Side-chain replacements in an antibody Fv against UPF0235 protein EPO02_10025

The target was the bacterial UPF0235 protein EPO02_10025, possibly a single domain of it: MAGKAAARPQATLSVRVQPRASRNEVAGLVGDQLKIKLTAPPVEGEANDACLKFLADLLDLAPSRLEILRGEHSRTKLIRITGLTQAEVTALLAKNV

The starting Fv, numbered sequentially along each chain, was: VH: QVQLVQSGAEVKKPGSSVKVSCKASGGLSNIRVLSWVRQAPGQGLEWMGWIKPSINFKNYAQKFQGRVIITADESSNTAYMELNSLKSEDTAVYYCAKLDIIPLDDDDDDNIRALSIWGQGTMVTVSS VL: DIVLTQTPLSLPVSLGDQASISCRSSQSLLDSDGDTYLHWYLQKPGQSPKLLIYKVSNRFSGVPDRFSGSGSGTDFTLKISRVEAEDLGVYFCSQTDSNLRTTFGAGTKLELK

Backbone model:
Amino acid sequence: MAGKAAARPQATLSVRVQPRASRNEVAGLVGDQLKIKLTAPPVEGEANDACLKFLADLLDLAPSRLEILRGEHSRTKLIRITGLTQAEVTALLAKNV
Amino acid sequence: QVQLVQSGAEVKKPGSSVKVSCKASGGLSNIRVLSWVRQAPGQGLEWMGWIKPSINFKNYAQKFQGRVIITADESSNTAYMELNSLKSEDTAVYYCAKLDIIPLDDDDDDNIRALSIWGQGTMVTVSS
Amino acid sequence: DIVLTQTPLSLPVSLGDQASISCRSSQSLLDSDGDTYLHWYLQKPGQSPKLLIYKVSNRFSGVPDRFSGSGSGTDFTLKISRVEAEDLGVYFCSQTDSNLRTTFGAGTKLELK
């Protein structure tokens, strides 16, 4: 048996980013939107890279499994996540945030 | 190679708090997840919680929710576990341990999720 | 919450014997990624636990081939083909779930008859 599921599950996550924070951290979860603080400056590419890296660390996924679907230029971003089901993302956030 | 070195034994009175340190000699930045586990004398292992130091994200066992605080200071490469409102049943050896985790990838067959490196343990005795 | 039940709790042996330790989970440990994160640790007297077997059957670095793990779903077994003096101690099974939470079995003490 292969050790992995036959198809890679996918999920989405709405994220609100606060840049130039004193440290990277989860700031809260309101409904389905995850709020995070990032030390990265609000320079578009740097903030986006920091956001994806932060979420990858949170979810234990390689950064390549994450992409910004919407909001590349916005503090509010919609992220596609490959490698977790929506239920797995929801459970992780509900228990740990 | 990462080594986890913990602070020395402590004797505490009931109702007080203890803060155990765990220094990562190879750097805390190389530890994605650091877990805390305790063992009462003559008893089994009991998971207390973990921290992801790089994002200051924590997860506590329900039994310890409200009494345990796990923190990390990347500048000193040291993590801490603080246990409050101590009782005699909190007498135990407290361990930090690295949870060996690799981000999932299409071709990654080596994800382990096991406690591969353990500190030497810190005996905490709670007695009046 | 996932409960791991080890049997026996005490396993008296003679050196050279085969030993077998069981770990049963209250629910399937097959993860959505297709792996099973069931592990075995050995704690020798006065020492920290050490990883012995990870993901059911994989020996960790430096672990002799007389140790083998097997099982699936809810039932898992650790076998020692020829017990040596340095194998004495307490064996724990553990599982790590998708939220990286760990639970342990109560332990099996392998001791001389």

All structures and binding effects described here were predicted by computation, and none was measured in the laboratory.

Candidate 1. The starting Fv served as the template for heavy-chain P103F, in CDR-H3, where the proline lay against target L61. The replacement was predicted to diminish binding greatly, and the template was kept. No reliable bound structure emerged. Phenylalanine can suit a leucine neighbor, but its ring may have been too bulky for this part of the loop.

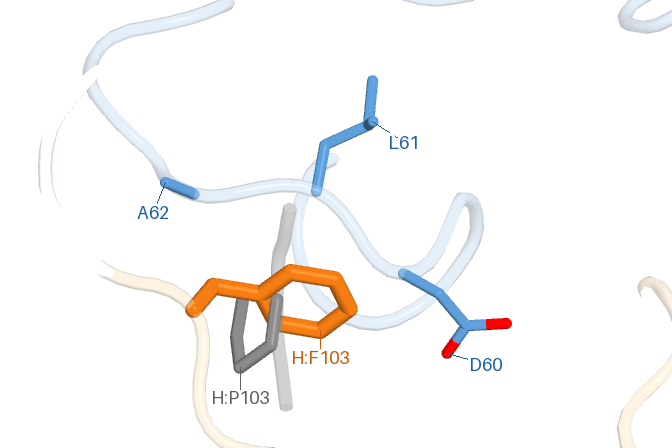
Heavy-chain P103F near target D60, L61 and A62, with the old side chain in gray, the new one in orange and target residues in blue. In every panel, a dashed line is a polar contact in that particular model; some don't hold up in repeat predictions, and the text doesn't count them.

Candidate 2. Heavy-chain F57K replaced a CDR-H2 phenylalanine that contacted target V26, L58, N96 and V97. Computed binding went down sharply, and the replacement was not retained. The Fv could not be placed on the target with confidence. In this template the ring covered a largely nonpolar patch, for which a flexible, charged lysine was probably a poor match.

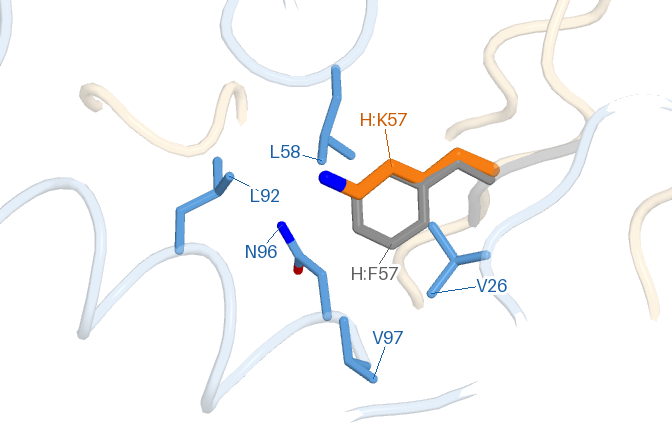
Heavy-chain F57K, overlaid on the template's pose, with target V26, L58, L92, N96 and V97.

Candidate 3. Light-chain D33E lengthened an acidic CDR-L1 side chain that had no persistent contact with the target. A large drop in binding was predicted, so the template stood. The complex was too uncertain to interpret, and the original contacts did not explain why so conservative a change mattered.

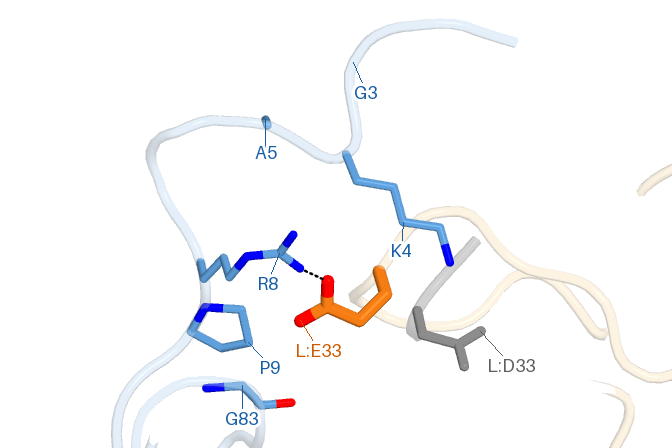
Light-chain D33E with target K4, A5, R8 and P9 among the residues drawn.

Candidate 4. Heavy-chain L104Y altered a CDR-H3 leucine that rested on target L61 and formed main-chain hydrogen bonds with the backbone of target D60 and A62. This replacement was predicted to diminish binding severely and was discarded. No dependable binding mode was found. Backbone pairing requires a close approach, which the larger, stiffer tyrosine may have obstructed.

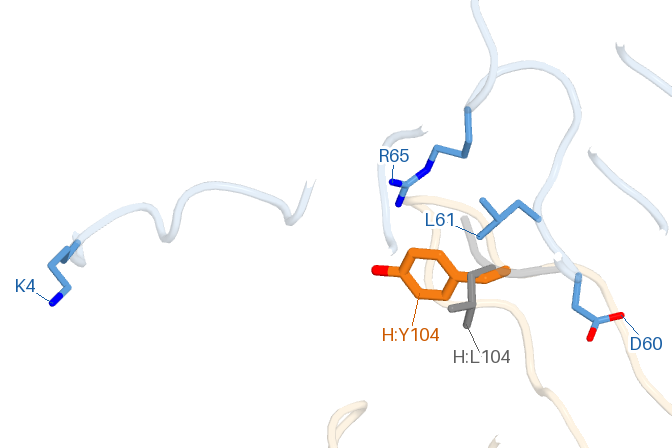
Heavy-chain L104Y with target K4, D60, L61 and R65.

Candidate 5. Heavy-chain S54Y replaced a CDR-H2 serine that only grazed target N24 and D57. Computed binding went up, and this candidate became the template. The tyrosine lay against target N24, K53 and F54 and hydrogen-bonded to the backbone of target A50, while its own backbone bonded to target N24. The ring probably filled space that serine had left empty, with the hydroxyl anchoring its far end. The Fv also shifted on the target. Heavy-chain R32 gained a hydrogen bond to the backbone of target L61, and light-chain N99 gained one to target K95. Hydrogen bonds were lost from heavy-chain K52 to the backbone of target L58, from heavy-chain N56 to target E25, and from heavy-chain N59 to target N96.

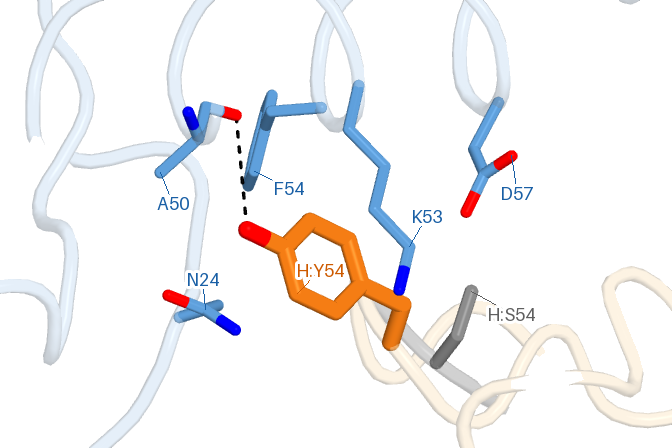
Heavy-chain S54Y with target N24, A50, K53, F54 and D57.

Candidate 6. Heavy-chain Y54W + light-chain N99D changed the tyrosine contacting target N24, A50, K53 and F54, together with the CDR-L3 asparagine hydrogen-bonded to target K95. The pair was predicted to diminish binding greatly, and neither replacement was carried forward. The bound structure was indeterminate. Tryptophan is wider than tyrosine and lacks its hydroxyl, so it may have fitted poorly, whereas aspartate could in principle pair with a lysine. Neither was tested alone, however, so the loss could not be assigned.

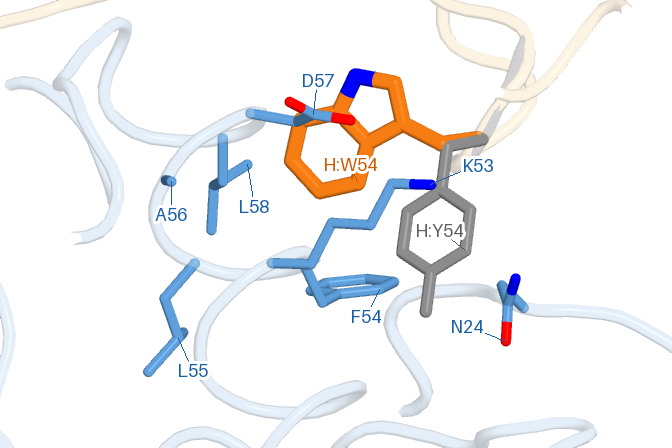
Heavy-chain Y54W, overlaid on the template's pose, with target N24, K53, F54, D57 and L58 among the residues drawn.

Candidate 7. Heavy-chain I55T replaced the CDR-H2 isoleucine nestled against target F54, D57 and L58. Computed binding fell steeply, leaving the template unchanged. No trustworthy complex was obtained. Threonine retains the branched shape but is shorter and polar, and it probably covered the nonpolar side chains of this target helix less well.

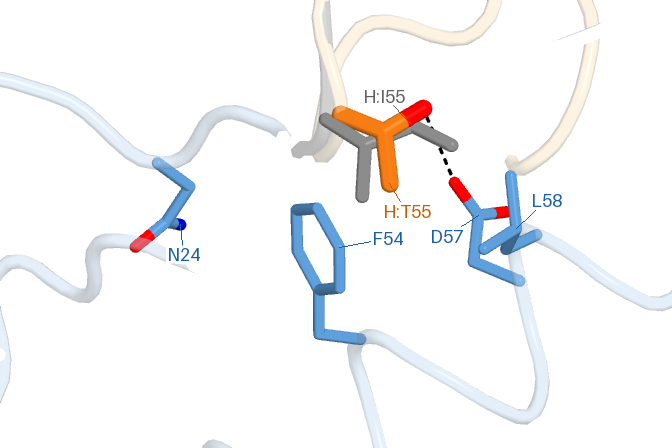
Heavy-chain I55T with target N24, F54, D57 and L58.

Candidate 8. Heavy-chain R32V replaced a CDR-H1 arginine that formed a salt bridge with target D57 and hydrogen bonds to the backbone of target A56 and L61. The predicted result was a large loss of binding, and the arginine was kept. The variant had no well-defined position on the target. Valine lacks the reach, charge and side-chain hydrogen-bond donors of arginine, which probably accounted for the loss.

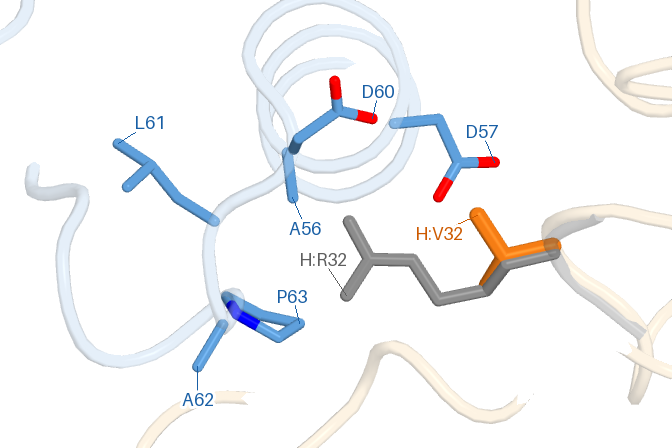
Heavy-chain R32V, overlaid on the template's pose, with target A56, D57, D60, L61, A62 and P63.

Candidate 9. Heavy-chain N56Y changed a CDR-H2 asparagine that by then made only marginal contact with target R23 and N24. It was predicted to boost binding and was adopted into the template. The tyrosine packed against target R23, although neighboring heavy-chain F57 lost its contact with target V26. An aromatic face is a favorable partner for the long chain and flat, charged tip of arginine, and it probably offered more surface than asparagine had.

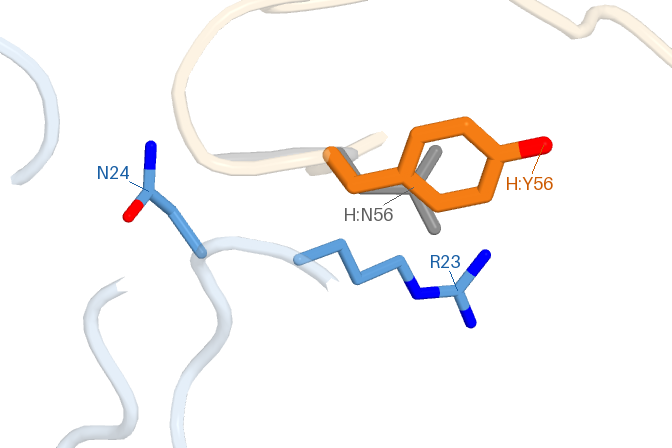
Heavy-chain N56Y with target R23 and N24.

Candidate 10. Light-chain L100Y replaced a CDR-L3 leucine that scarcely reached target D60. Computed binding went up, making this candidate the template. The tyrosine both leaned on target D60 and hydrogen-bonded to it, so the gain probably came from giving the carboxylate a polar partner. Heavy-chain R32 lost its salt bridge with target D57, which suggested that this charge pair was dispensable here.

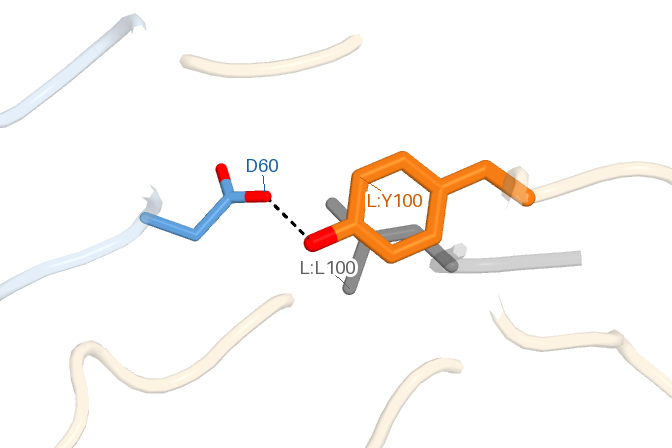
Light-chain L100Y with target D60.

Candidate 11. Heavy-chain R32Y replaced the arginine, which still lay against target D57 and hydrogen-bonded to the backbone of target A56 and L61. Predicted binding was greatly diminished, and the template was retained. No credible docking arrangement resulted. Tyrosine has more reach than valine and can donate a hydrogen bond, but its hydroxyl probably could not bridge separate backbone carbonyls as a guanidinium group can.

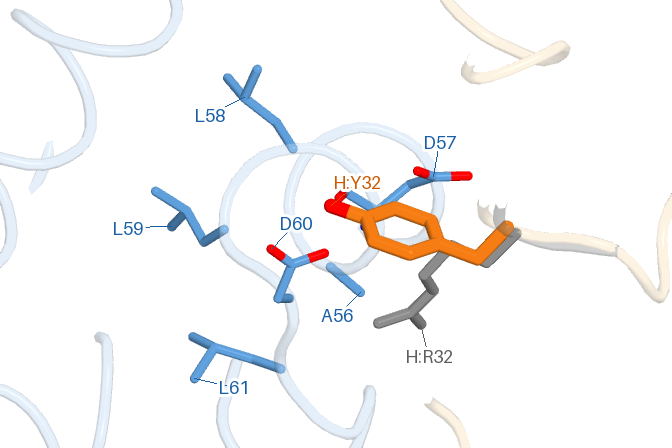
Heavy-chain R32Y, overlaid on the template's pose, with target A56, D57, L58, L59, D60 and L61.

Candidate 12. Light-chain N99Y replaced the asparagine that contacted target K95 and hydrogen-bonded to it. Computed binding went down, and the asparagine stayed. The tyrosine still touched target K95 but made no hydrogen bond, and heavy-chain R32 lost its bond to the backbone of target L61. These losses apparently outweighed a main-chain hydrogen bond gained between heavy-chain L104 and target A62, and a salt bridge gained between heavy-chain D106 and target R65.

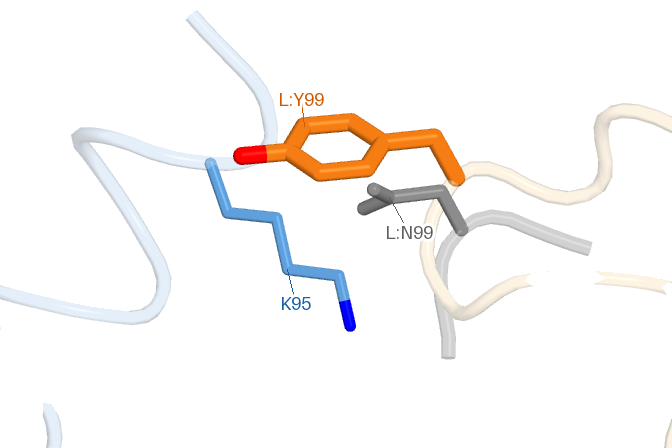
Light-chain N99Y with target K95.

Candidate 13. Heavy-chain F57K + light-chain Y100K replaced the phenylalanine, now in contact only with target N96, and the tyrosine hydrogen-bonded to target D60. Together they were predicted to boost binding, and both entered the template. Heavy-chain K57 lay along target N96 and hydrogen-bonded to its backbone, while light-chain K100 formed a salt bridge with target D60. Light-chain S98 also gained backbone and side-chain hydrogen bonds to target K95. Neither replacement was tested alone in this template, so neither could be credited separately. The contrast with candidate 2 may have arisen because the phenylalanine had since lost its nonpolar partners, making it cheaper to replace, or because the light-chain lysine compensated.

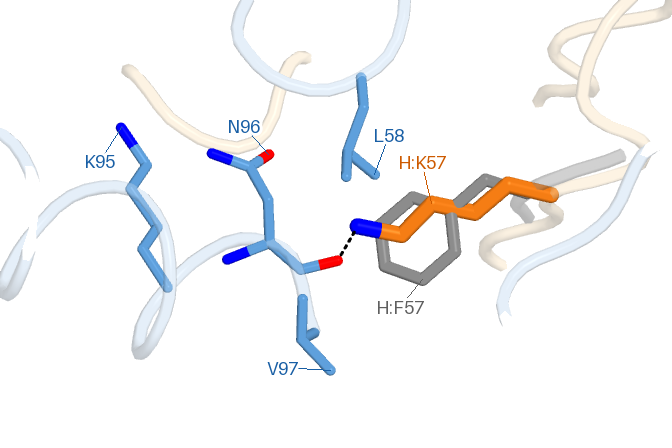
Heavy-chain F57K with target L58, K95, N96 and V97.

Candidate 14. Heavy-chain P103E + D105P changed the CDR-H3 proline resting on target L61 and an aspartate that just brushed target R65. Computed binding was essentially unchanged, and the template was not updated. Neither new residue held a lasting target contact. The proline's contact with target L61 therefore seemed to contribute little in this template, although the replacements could have offset each other. This was consistent with bulk, more than loss of proline, having been the problem in candidate 1.

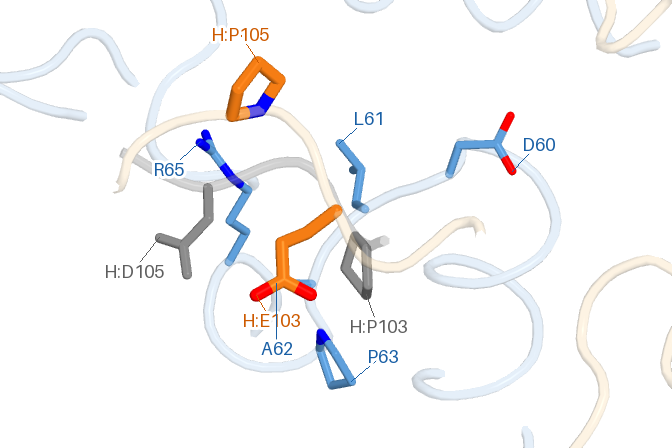
Heavy-chain P103E + D105P with target D60, L61, A62, P63 and R65.

Candidate 15. Heavy-chain R32F replaced the arginine that lay across target A56 and D57 and hydrogen-bonded to the backbone of target A56 and L61. Computed binding went down by a wide margin, and the candidate was set aside. Its placement on the target was unresolved. A phenyl ring could supply packing but no hydrogen-bond donor, which again pointed to the backbone bonds as the arginine's likely contribution.

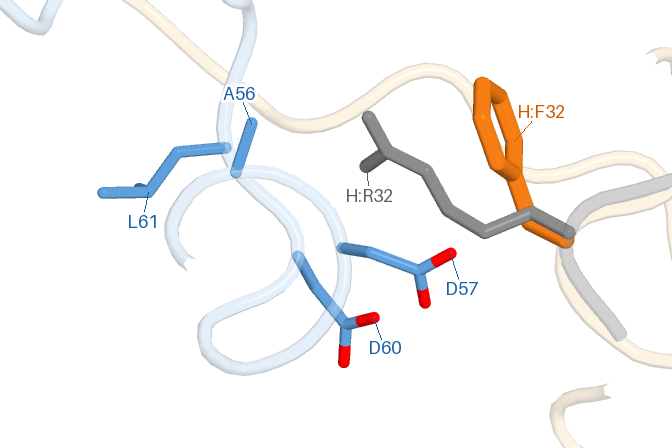
Heavy-chain R32F, overlaid on the template's pose, with target A56, D57, D60 and L61.

Candidate 16. Heavy-chain Y56Q replaced the tyrosine lying against target R23. The replacement was predicted to diminish binding, so the tyrosine was retained. Glutamine made only glancing contact with target N24. Heavy-chain K52 regained a hydrogen bond to the backbone of target L58 but lost a salt bridge with target D57, and heavy-chain R32 no longer packed against that aspartate. Like asparagine before it, this amide seemed unable to provide the broad surface that a ring presented to target R23.

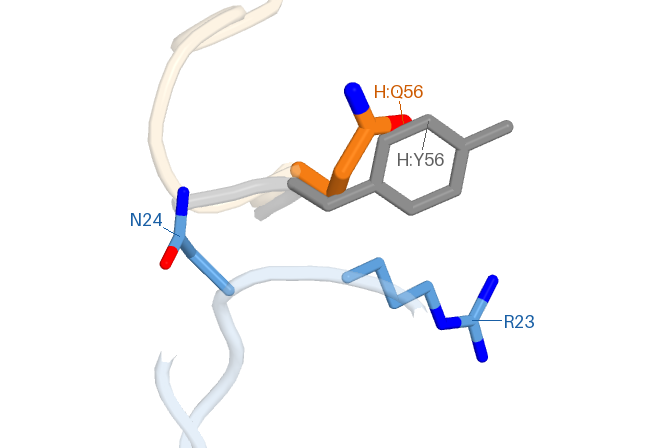
Heavy-chain Y56Q with target R23 and N24.

Candidate 17. Heavy-chain R32W replaced the arginine contacting target A56 and D57 and bonded to the backbone of target A56 and L61. Binding was predicted to fall sharply, and the template stood. No convincing complex was modelled. Tryptophan has an NH donor, but it is fixed in a bulky, uncharged ring. As with valine, tyrosine and phenylalanine, the likely deficit was the absence of a flexible side chain ending in a cluster of donors.

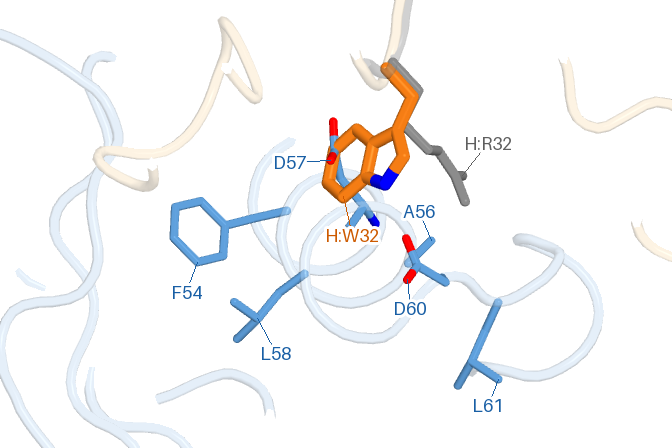
Heavy-chain R32W, overlaid on the template's pose, with target F54, A56, D57, L58, D60 and L61.

Candidate 13 was the best design overall, with a confidently modelled interface and computed binding far above that of the starting Fv. It carried heavy-chain S54Y + N56Y + F57K and light-chain L100K, the last reached by way of tyrosine.

Its sequence was: VH: QVQLVQSGAEVKKPGSSVKVSCKASGGLSNIRVLSWVRQAPGQGLEWMGWIKPYIYKKNYAQKFQGRVIITADESSNTAYMELNSLKSEDTAVYYCAKLDIIPLDDDDDDNIRALSIWGQGTMVTVSS VL: DIVLTQTPLSLPVSLGDQASISCRSSQSLLDSDGDTYLHWYLQKPGQSPKLLIYKVSNRFSGVPDRFSGSGSGTDFTLKISRVEAEDLGVYFCSQTDSNKRTTFGAGTKLELK

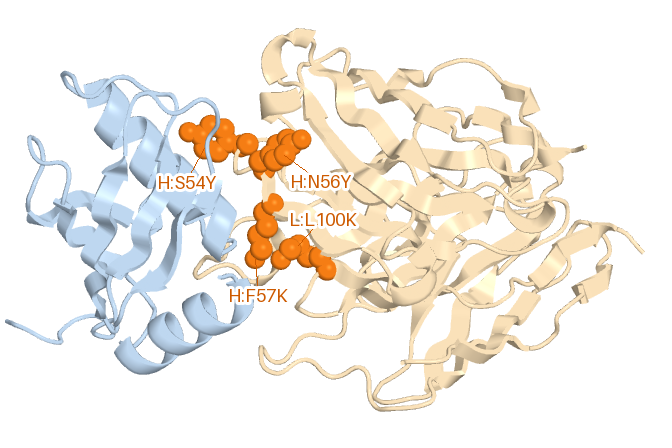
The whole final complex, with the target in pale blue, the Fv in pale orange and side chains that differ from the start as orange spheres.

The predictions favored a binder centered on the target helix spanning A50 to L58 and the loop that follows it. Along the helix they favored tyrosine at heavy-chain 54, reaching target A50, K53 and F54, and nonpolar isoleucine at heavy-chain 55, against target F54 and L58. They consistently favored arginine at heavy-chain 32 for the backbone of target A56 and L61, and preferred tyrosine to an amide at heavy-chain 56, beside target R23.

The favored design met target D57 and D60 with positive charge: heavy-chain K52 paired with both, and light-chain K100 with the latter. Target K95 and N96 were served by hydrogen-bonding residues, namely light-chain S98 and heavy-chain K57, although that lysine was favored only in the later template and alongside light-chain K100. CDR-H3 added packing from heavy-chain I101 and P103 on target D60 and L61, and a salt bridge from heavy-chain D106 to target R8.

The predictions disfavored valine or aromatic rings at heavy-chain 32, threonine at heavy-chain 55, and the rings tried at heavy-chain 103 and 104 and light-chain 99. They also disfavored the pairing of heavy-chain W54 with light-chain D99 and, for no evident reason, glutamate at light-chain 33. Overall, added bulk was favored where the old side chain had only skimmed the target and a ring could gain real contact, and it was disfavored where it displaced an established hydrogen bond or close fit.